# Side-chain replacements in a nanobody designed against a bacterial N-acetyltransferase domain

The target was a bacterial protein containing an N-acetyltransferase domain. The site spanned helices, strands and loops, mixing acidic side chains with aromatic ones.

Target sequence: MLRLEKVNGKNVWDIVKLEVSNDQKNFVAANDISIIEAYTAITGNGYAFPFGIYEDDVPVGFLMIGFDADNYWENAPKIAKGNYNLWRPMIDRNYQGKGLGRKAVRLALDFINTFPCGAAEYCWLSYEPENDVARQLYSSFGFAETDEKDGEELIAVLKL

Starting nanobody: DVQLVESGGGLVHPGGSLRLSCAASGRTSSIYAMGWFRQAPGKDREFVAAIKLRSGSTYYADSVQGRFTISRDNDKNSVYLQMNSLKPEDTAVYYCAATVRHRGITSASAYLYWGRGTQVTVSS

In silico complex, binder last:
Amino acid sequence: MLRLEKVNGKNVWDIVKLEVSNDQKNFVAANDISIIEAYTAITGNGYAFPFGIYEDDVPVGFLMIGFDADNYWENAPKIAKGNYNLWRPMIDRNYQGKGLGRKAVRLALDFINTFPCGAAEYCWLSYEPENDVARQLYSSFGFAETDEKDGEELIAVLKL
Amino acid sequence: DVQLVESGGGLVHPGGSLRLSCAASGRTSSIYAMGWFRQAPGKDREFVAAIKLRSGSTYYADSVQGRFTISRDNDKNSVYLQMNSLKPEDTAVYYCAATVRHRGITSASAYLYWGRGTQVTVSS
């Protein structure tokens, strides 16, 4: 059974050891960098929820949920204000190919739909144009690409 | 642990071009992105351009989009800023910067390492 568990002092080092394959590192930050960015989002008067993804008692992945996580960036995407962000999902290379990424996105959306930071119109995310796996996965949940970009990354949104 | 050295600044007429270079040395393996910022006298430091070193994805300030091009040479641990169609408002000290952060790379606060800067002056 797949579940989300908040990153904490007991589990953080198990989670930071998780890695995608080398070719995926072009698209996915290391988990320690992501957790640092979660902290700076919080101190920037936003919200960030870093989670370990667990299959039973085994950490198999990581993701974060953000809300107003970009307050201190001058060129943050307009969609980020007042909306939820699905952020940095990854499955460790030894656990890929078992549909865990799709299940993790479902769990993340279930969490977002409890509106932990209040009601919002959208969940947004971004990905490199070359990341066909991410594009297909998120499209299957109803995410639609927009005209807005985050630098060269494509922004996609899901109406909540 | 990372040193950044800029070069290529100078005086140029409006409409002219300059190419800035930034060489990185030291512990460069963890650098995620490098970028250029500029500061005119009496103004805040502002974002110009950034490039993600692994993917090659680029970011530009609106004021330079279409005129400036950032590029990289990973073999030389260097990034370049080709500045075309220069205007007097482009006059500033240009700083190279590097970050390990993966979000907010268009904000100066995301950058850990900074060069000393190189002067660009656009004048008749």

Every structure, gain and loss described here was a computational estimate, not a measurement. Numbering runs sequentially along each chain rather than by an antibody scheme. Each step changed the baseline, the best design so far, in its binding loops (CDR1, CDR2 and CDR3). Replaced residues always belong to the binder.

## Step 1: Ile31Thr, Val100Ile, Arg103Lys

In CDR3, Val100 rested against target Ile33, while Arg103 formed a salt bridge with target Asp70, hydrogen-bonded to Asn85 and lay against Trp73 and Trp87. Ile31 in CDR1 had no steady partner. With these replacements, predicted affinity slipped, and the baseline stayed. The variant could not be placed reliably on the target, so its contacts were unknown. Lysine keeps arginine's charge but lacks its flat guanidinium group, which may have mattered.

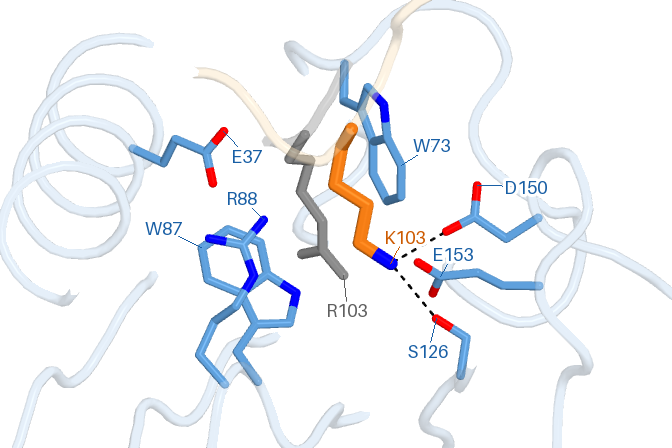
Arg103Lys, with the old side chain in gray, the new one in orange, and target residues including Glu37, Trp73 and Trp87 in blue. These views use one predicted model apiece and draw its polar contacts as dashes; the text counts only contacts that most of the models share.

## Step 2: Ser55Asn, His102Thr, Arg103Trp, Gly104Met

Beside Arg103, CDR3's His102 touched target Ala29 and Arg88, and both binder residues hydrogen-bonded to target Glu37 through their backbones. Ser55 in CDR2 grazed target Asn26 and Glu128, and Gly104 grazed target Trp73. The binder bearing these replacements was predicted to underperform the baseline and was dropped. No dependable pose emerged, though tryptophan could not have kept the salt bridge.

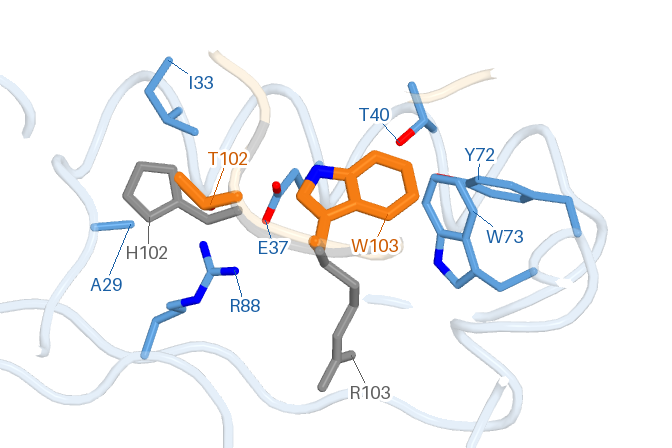
Arg103Trp and His102Thr, overlaid on the earlier pose, with target Ala29, Glu37 and Trp73.

## Step 3: Thr58Ser, Tyr59Asn, Val100Tyr, Ser107Asp

In CDR2, Thr58 hydrogen-bonded to target Glu152, and Tyr59 to the backbone of target Asp150. In CDR3, Val100 and Ser107 met target Ile33 and Trp73, respectively. The set was computed to destabilize the complex and was discarded. Its geometry was too uncertain for contacts to explain why.

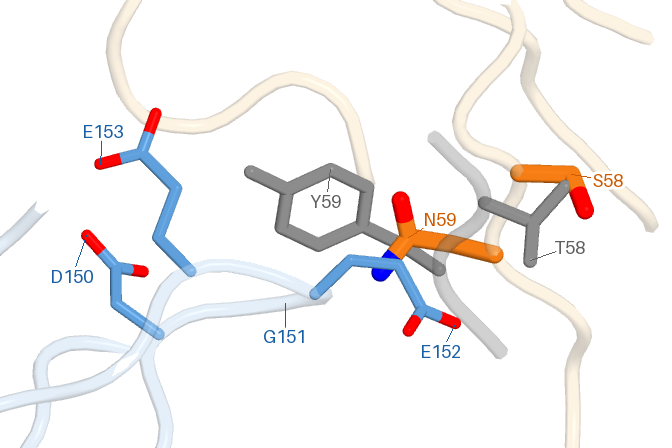
Tyr59Asn and Thr58Ser with target Asp150 through Glu153.

## Step 4: Val100Tyr, Ser107Lys

These replacements altered only the CDR3 contacts with target Ile33 and Trp73. Under them, modelled binding was worse, and neither was kept. No clear pose resulted. Tyrosine, shared with the previous step, may have been too bulky, but it was never tested alone.

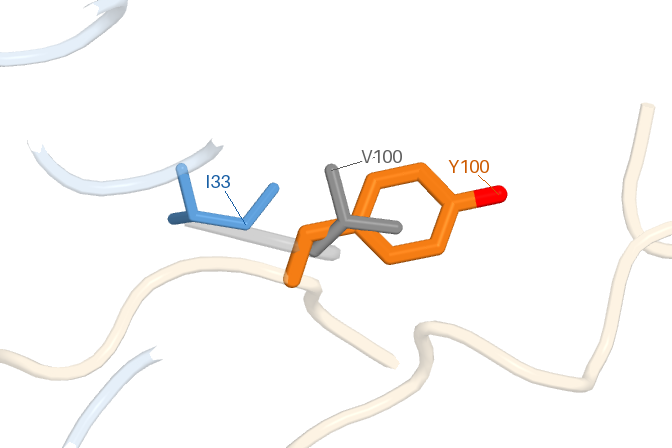
Val100Tyr with target Ile33.

## Step 5: Thr58Leu, Tyr59Gln, Thr106Asn

Thr58 and Tyr59 hydrogen-bonded to the target's acidic loop around Gly151, while Thr106 in CDR3 only brushed target Asn75. For predicted binding, this set was highly beneficial, and it became the baseline.

Asn106 now hydrogen-bonded to target Trp73 and settled against Asn75, adding a backbone hydrogen bond there. Leu58 and Gln59 stayed beside target Gly151 without the earlier hydrogen bonds. The gain therefore probably came from the longer reach of asparagine's amide, although no variant isolated it.

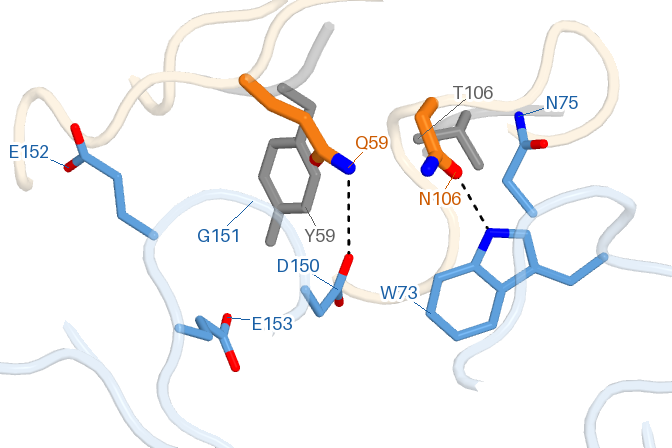
Tyr59Gln and Thr106Asn with target Trp73, Asn75 and Gly151.

## Step 6: Arg54Tyr, Ser107His

Arg54 in CDR2 hydrogen-bonded to target Asn26 and the backbone of Asn22, while Ser107 skimmed target Tyr72 and Trp73. With this pair, expected affinity fell sharply, so the baseline held. The pose was unresolved, but a rigid tyrosine may have been unable to reproduce the long, flexible arginine's bonds.

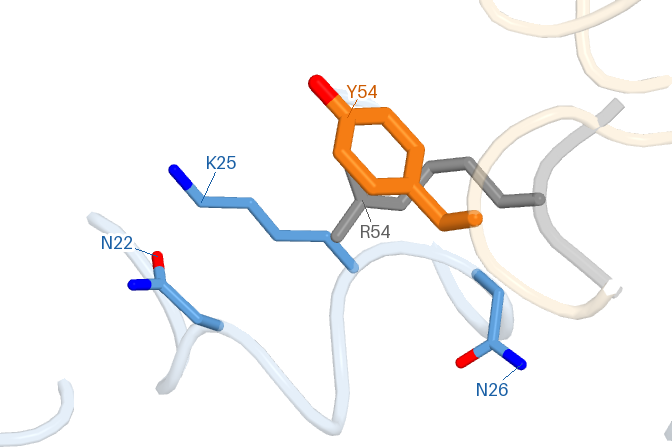
Arg54Tyr with target Asn22, Lys25 and Asn26.

## Step 7: Lys52Val, Gln59Tyr, His102Pro, Arg103Lys

Lys52 in CDR2 formed salt bridges with target Glu128 and Glu153, Gln59 touched target Gly151, and the backbones of His102 and Arg103 held target Glu37. This binder was predicted to fall far short of the baseline and was set aside. Its placement was unclear. Valine's lack of charge and proline's missing backbone NH were both plausible causes, as was the loss of arginine.

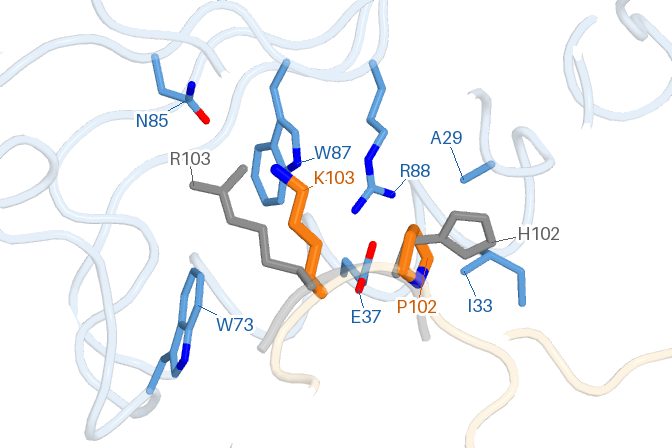
Arg103Lys and His102Pro, overlaid on the earlier pose, with target Glu37, Asn85 and Trp87.

## Step 8: Tyr32Pro, Gly104Leu, Asn106Pro

Tyr32 in CDR1 had no lasting contact, Gly104 lightly touched target Trp73, and Asn106 bonded to target Trp73 and Asn75. The replacements greatly destabilized the modelled complex and were rejected. No trustworthy structure showed why, but adding prolines and removing a glycine could have distorted the loops.

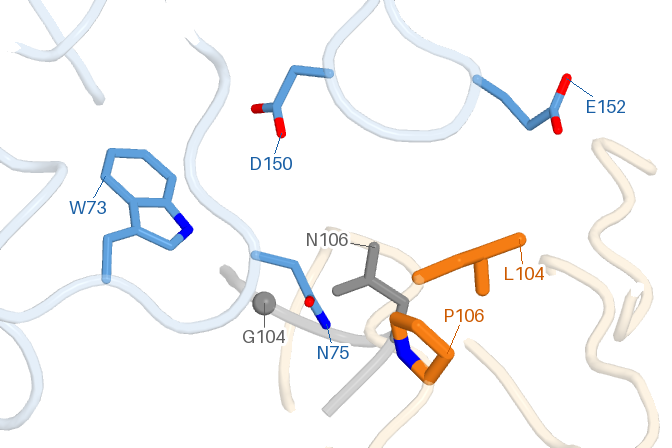
Asn106Pro and Gly104Leu with target Trp73 and Asn75.

## Step 9: Ser55Asn, Leu58Asn, Ser107Gly, Ser109Asn

These residues made only glancing contacts: Ser55 with target Asn26 and Glu128, Leu58 with target Gly151 and Glu152, and the CDR3 serines around target Tyr72. Under the replacements, predicted binding was better, and all entered the baseline.

Asn55 hydrogen-bonded to target Glu130, and Asn109 to the backbone of target Tyr72. Asn58 made little contact, Gly107 made none steadily, and binder Ser57 lost its hydrogen bond to target Glu128. The new amide bonds plausibly outweighed that loss.

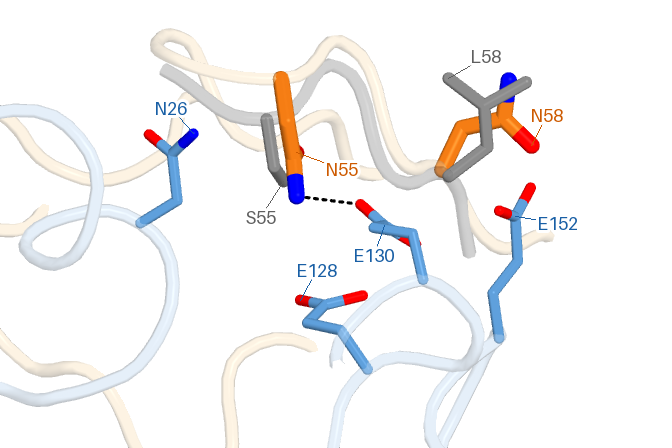
Ser55Asn and Leu58Asn with target Glu128, Glu130 and Glu152.

## Step 10: Asn58Leu, Gln59Tyr

In CDR2, Asn58 brushed target Glu152, and Gln59 leaned on target Gly151. For computed binding, the pair was beneficial and was carried forward.

Tyr59 hydrogen-bonded to target Asp150 and lay against Asp150 and Gly151, while Leu58 remained peripheral. Tyrosine's ring and hydroxyl probably suited this loop, suggesting that step 5 had gained despite losing them.

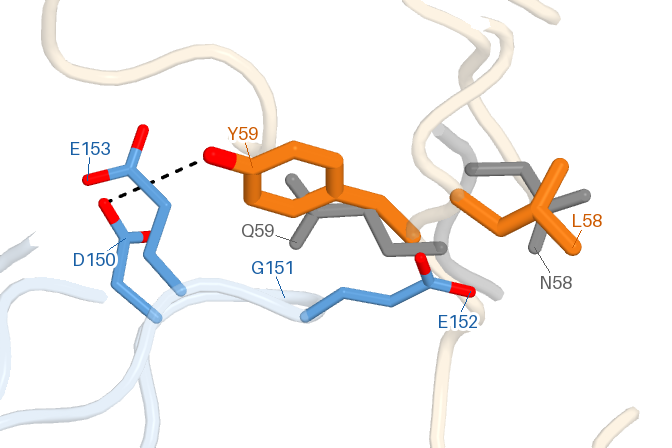
Gln59Tyr and Asn58Leu with target Asp150 through Glu153.

## Step 11: Arg54Gly, Arg103Ile, Gly104Gln

Arg54 engaged target Asn22, Lys25 and Asn26. Arg103 paired with target Asp70 amid Trp73, Trp87 and Trp124, and Gly104 skirted target Trp73. With these replacements, predicted affinity plunged, and the baseline stood. New contacts could not be assigned, but losing both arginines likely weakened both loops' hold.

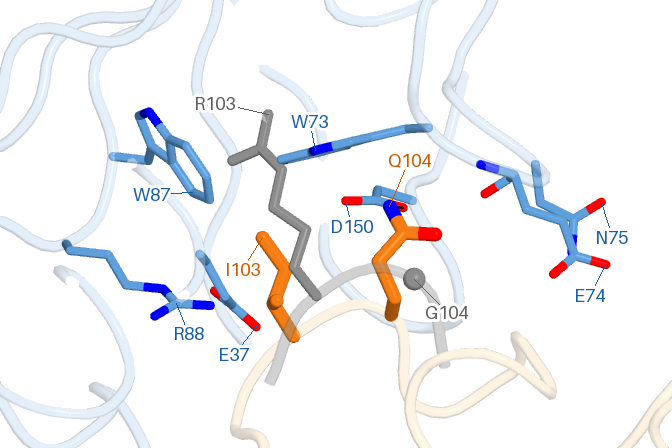
Arg103Ile and Gly104Gln with target Glu37, Trp73 and Trp87.

## Step 12: Ile31Arg, Lys52Thr, Arg103Lys

Ile31 lacked a steady contact, whereas Lys52 paired with target Glu128 and Glu153, and Arg103 with target Asp70. The variant greatly underperformed the baseline in the predictions and was dropped, with no settled pose. Net charge was preserved, suggesting that the position and shape of charged groups mattered more than their total.

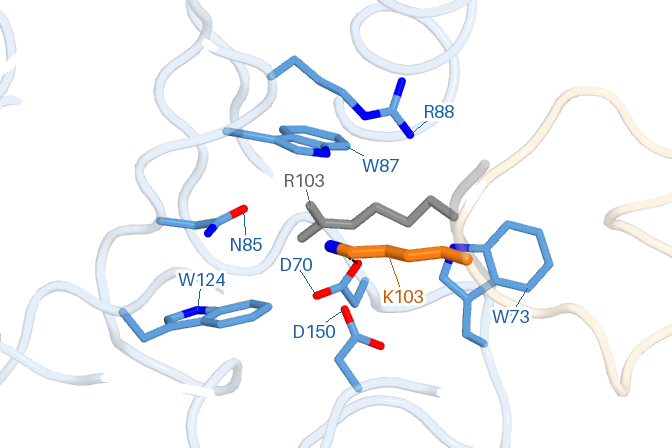
Arg103Lys with target Asp70, Asn85, Trp87 and Trp124.

## Step 13: Lys52Thr, Arg54Ser, Gly104Ala

Lys52 held target Glu128 and Glu153, Arg54 held the target helix around Asn26, and Gly104 bordered target Trp73. The set was expected to destabilize the complex severely and was not kept. The pose was indeterminate, but binder Arg103 was untouched, so CDR2's basic residues may have mattered in their own right.

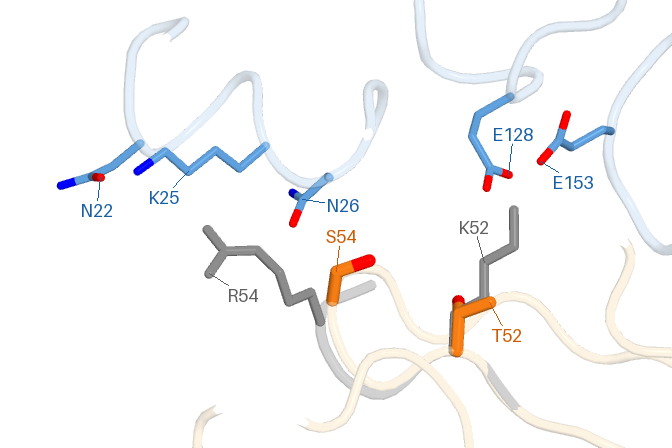
Arg54Ser and Lys52Thr, overlaid on the earlier pose, with target Asn26, Glu128 and Glu153.

## Step 14: Lys52Thr, Leu58Thr, His102Arg, Asn109Ser

Lys52 bridged the same glutamates, Leu58 grazed target Gly151 and Glu152, His102 met target Ala29 and Glu37, and Asn109 bonded to target Tyr72. Under these replacements, modelled binding was far worse, leaving the baseline in place. No reliable contacts emerged, though lost salt bridges were again a possible cause.

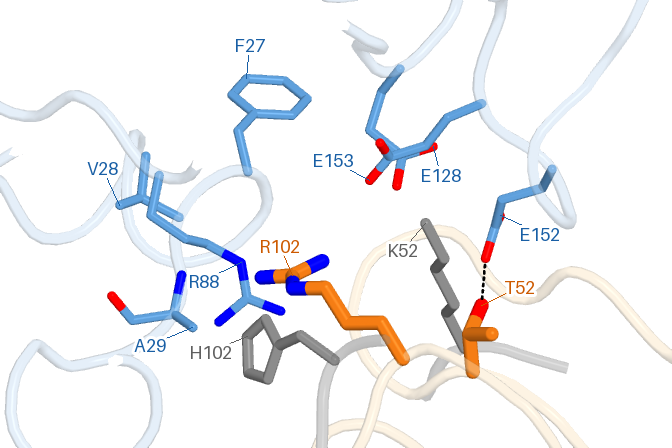
His102Arg and Lys52Thr with target Ala29, Glu128 and Glu153.

## Step 15: Arg54Leu, Arg101Lys, Arg103Val, Asn106His

Arg101 in CDR3 formed a salt bridge with target Glu37 and a hydrogen bond with Tyr72. Partners of Arg54, Arg103 and Asn106 included target Asn26, Asp70 and Trp73, respectively. For predicted binding, the set was very harmful and was discarded. With so many polar contacts altered and no credible pose, no single cause could be assigned.

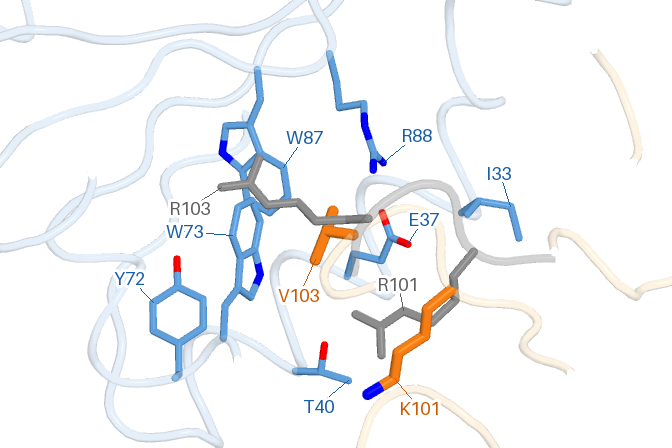
Arg103Val and Arg101Lys with target Glu37, Tyr72 and Trp73.

## Step 16: His102Tyr, Arg103Thr, Gly104Tyr

This CDR3 stretch touched target Ala29, Glu37, Asp70 and the tryptophans. With it replaced, computed affinity dropped steeply, and the baseline remained. The arrangement was uncertain, but threonine could not form a salt bridge, and the tyrosines may have crowded the site.

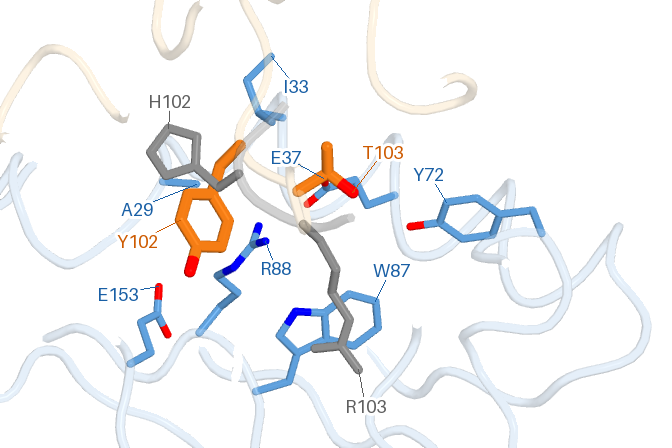
Arg103Thr and His102Tyr, overlaid on the earlier pose, with target Ala29, Glu37 and Trp87.

## Step 17: His102Ser, Tyr111Arg

His102 sat against target Ala29 and bonded to Glu37, while Tyr111, also in CDR3, had no consistent target contact. This binder was predicted to trail the baseline by a wide margin and was rejected. No firm pose explained it. Serine may have lost histidine's packing, or Tyr111 may have supported the loop's shape.

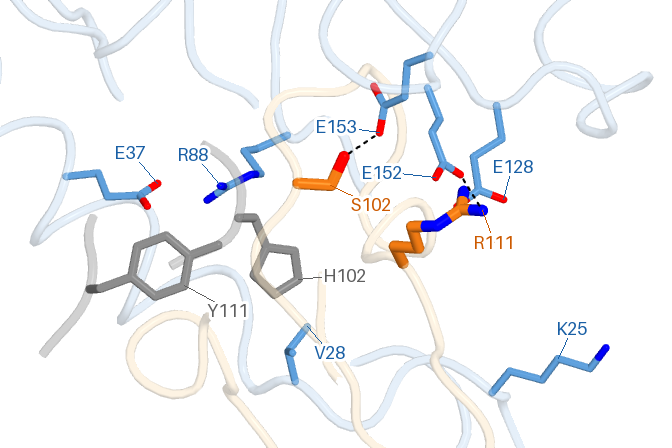
His102Ser and Tyr111Arg with target Val28, Glu37 and Arg88.

## What this target wants from a binder

The best design came from step 10: DVQLVESGGGLVHPGGSLRLSCAASGRTSSIYAMGWFRQAPGKDREFVAAIKLRNGSLYYADSVQGRFTISRDNDKNSVYLQMNSLKPEDTAVYYCAATVRHRGINGANAYLYWGRGTQVTVSS

It carried Ser55Asn, Thr58Leu, Thr106Asn, Ser107Gly and Ser109Asn, and was predicted to bind far better than the start. In its interface, modelled with moderate confidence, binder Asn55 and Ser57 both hydrogen-bonded to target Glu128.

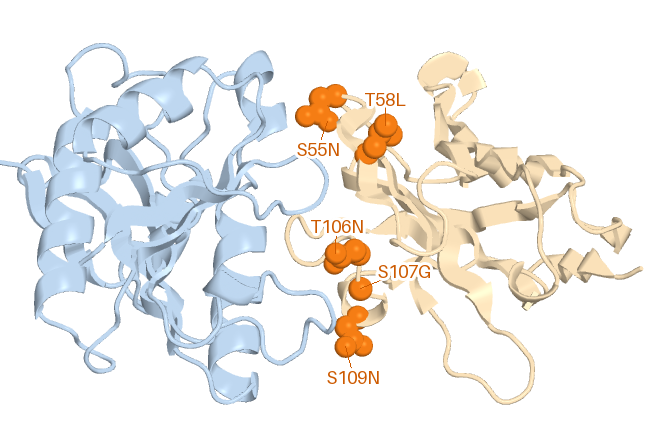
The whole final complex, with the target pale blue, the binder pale orange and side chains differing from the start as orange spheres.

The predictions favored precisely placed positive charge on the binder: Lys52 at target Glu128 and Glu153, Arg101 at target Glu37, and Arg103 at target Asp70 among the tryptophans. They also favored keeping Arg54 as a long hydrogen-bond donor, a compact Val100, and the rings of His102 and Tyr59. At the edges, gains accompanied hydrogen-bonding asparagines at binder positions 55, 106 and 109.

The predictions disfavored every set that replaced binder Lys52, Arg54, Val100, His102, Arg103 or Gly104, including lysine for arginine, and every set that put proline into a loop. Because replacements always came in groups, each position's individual role remained an inference.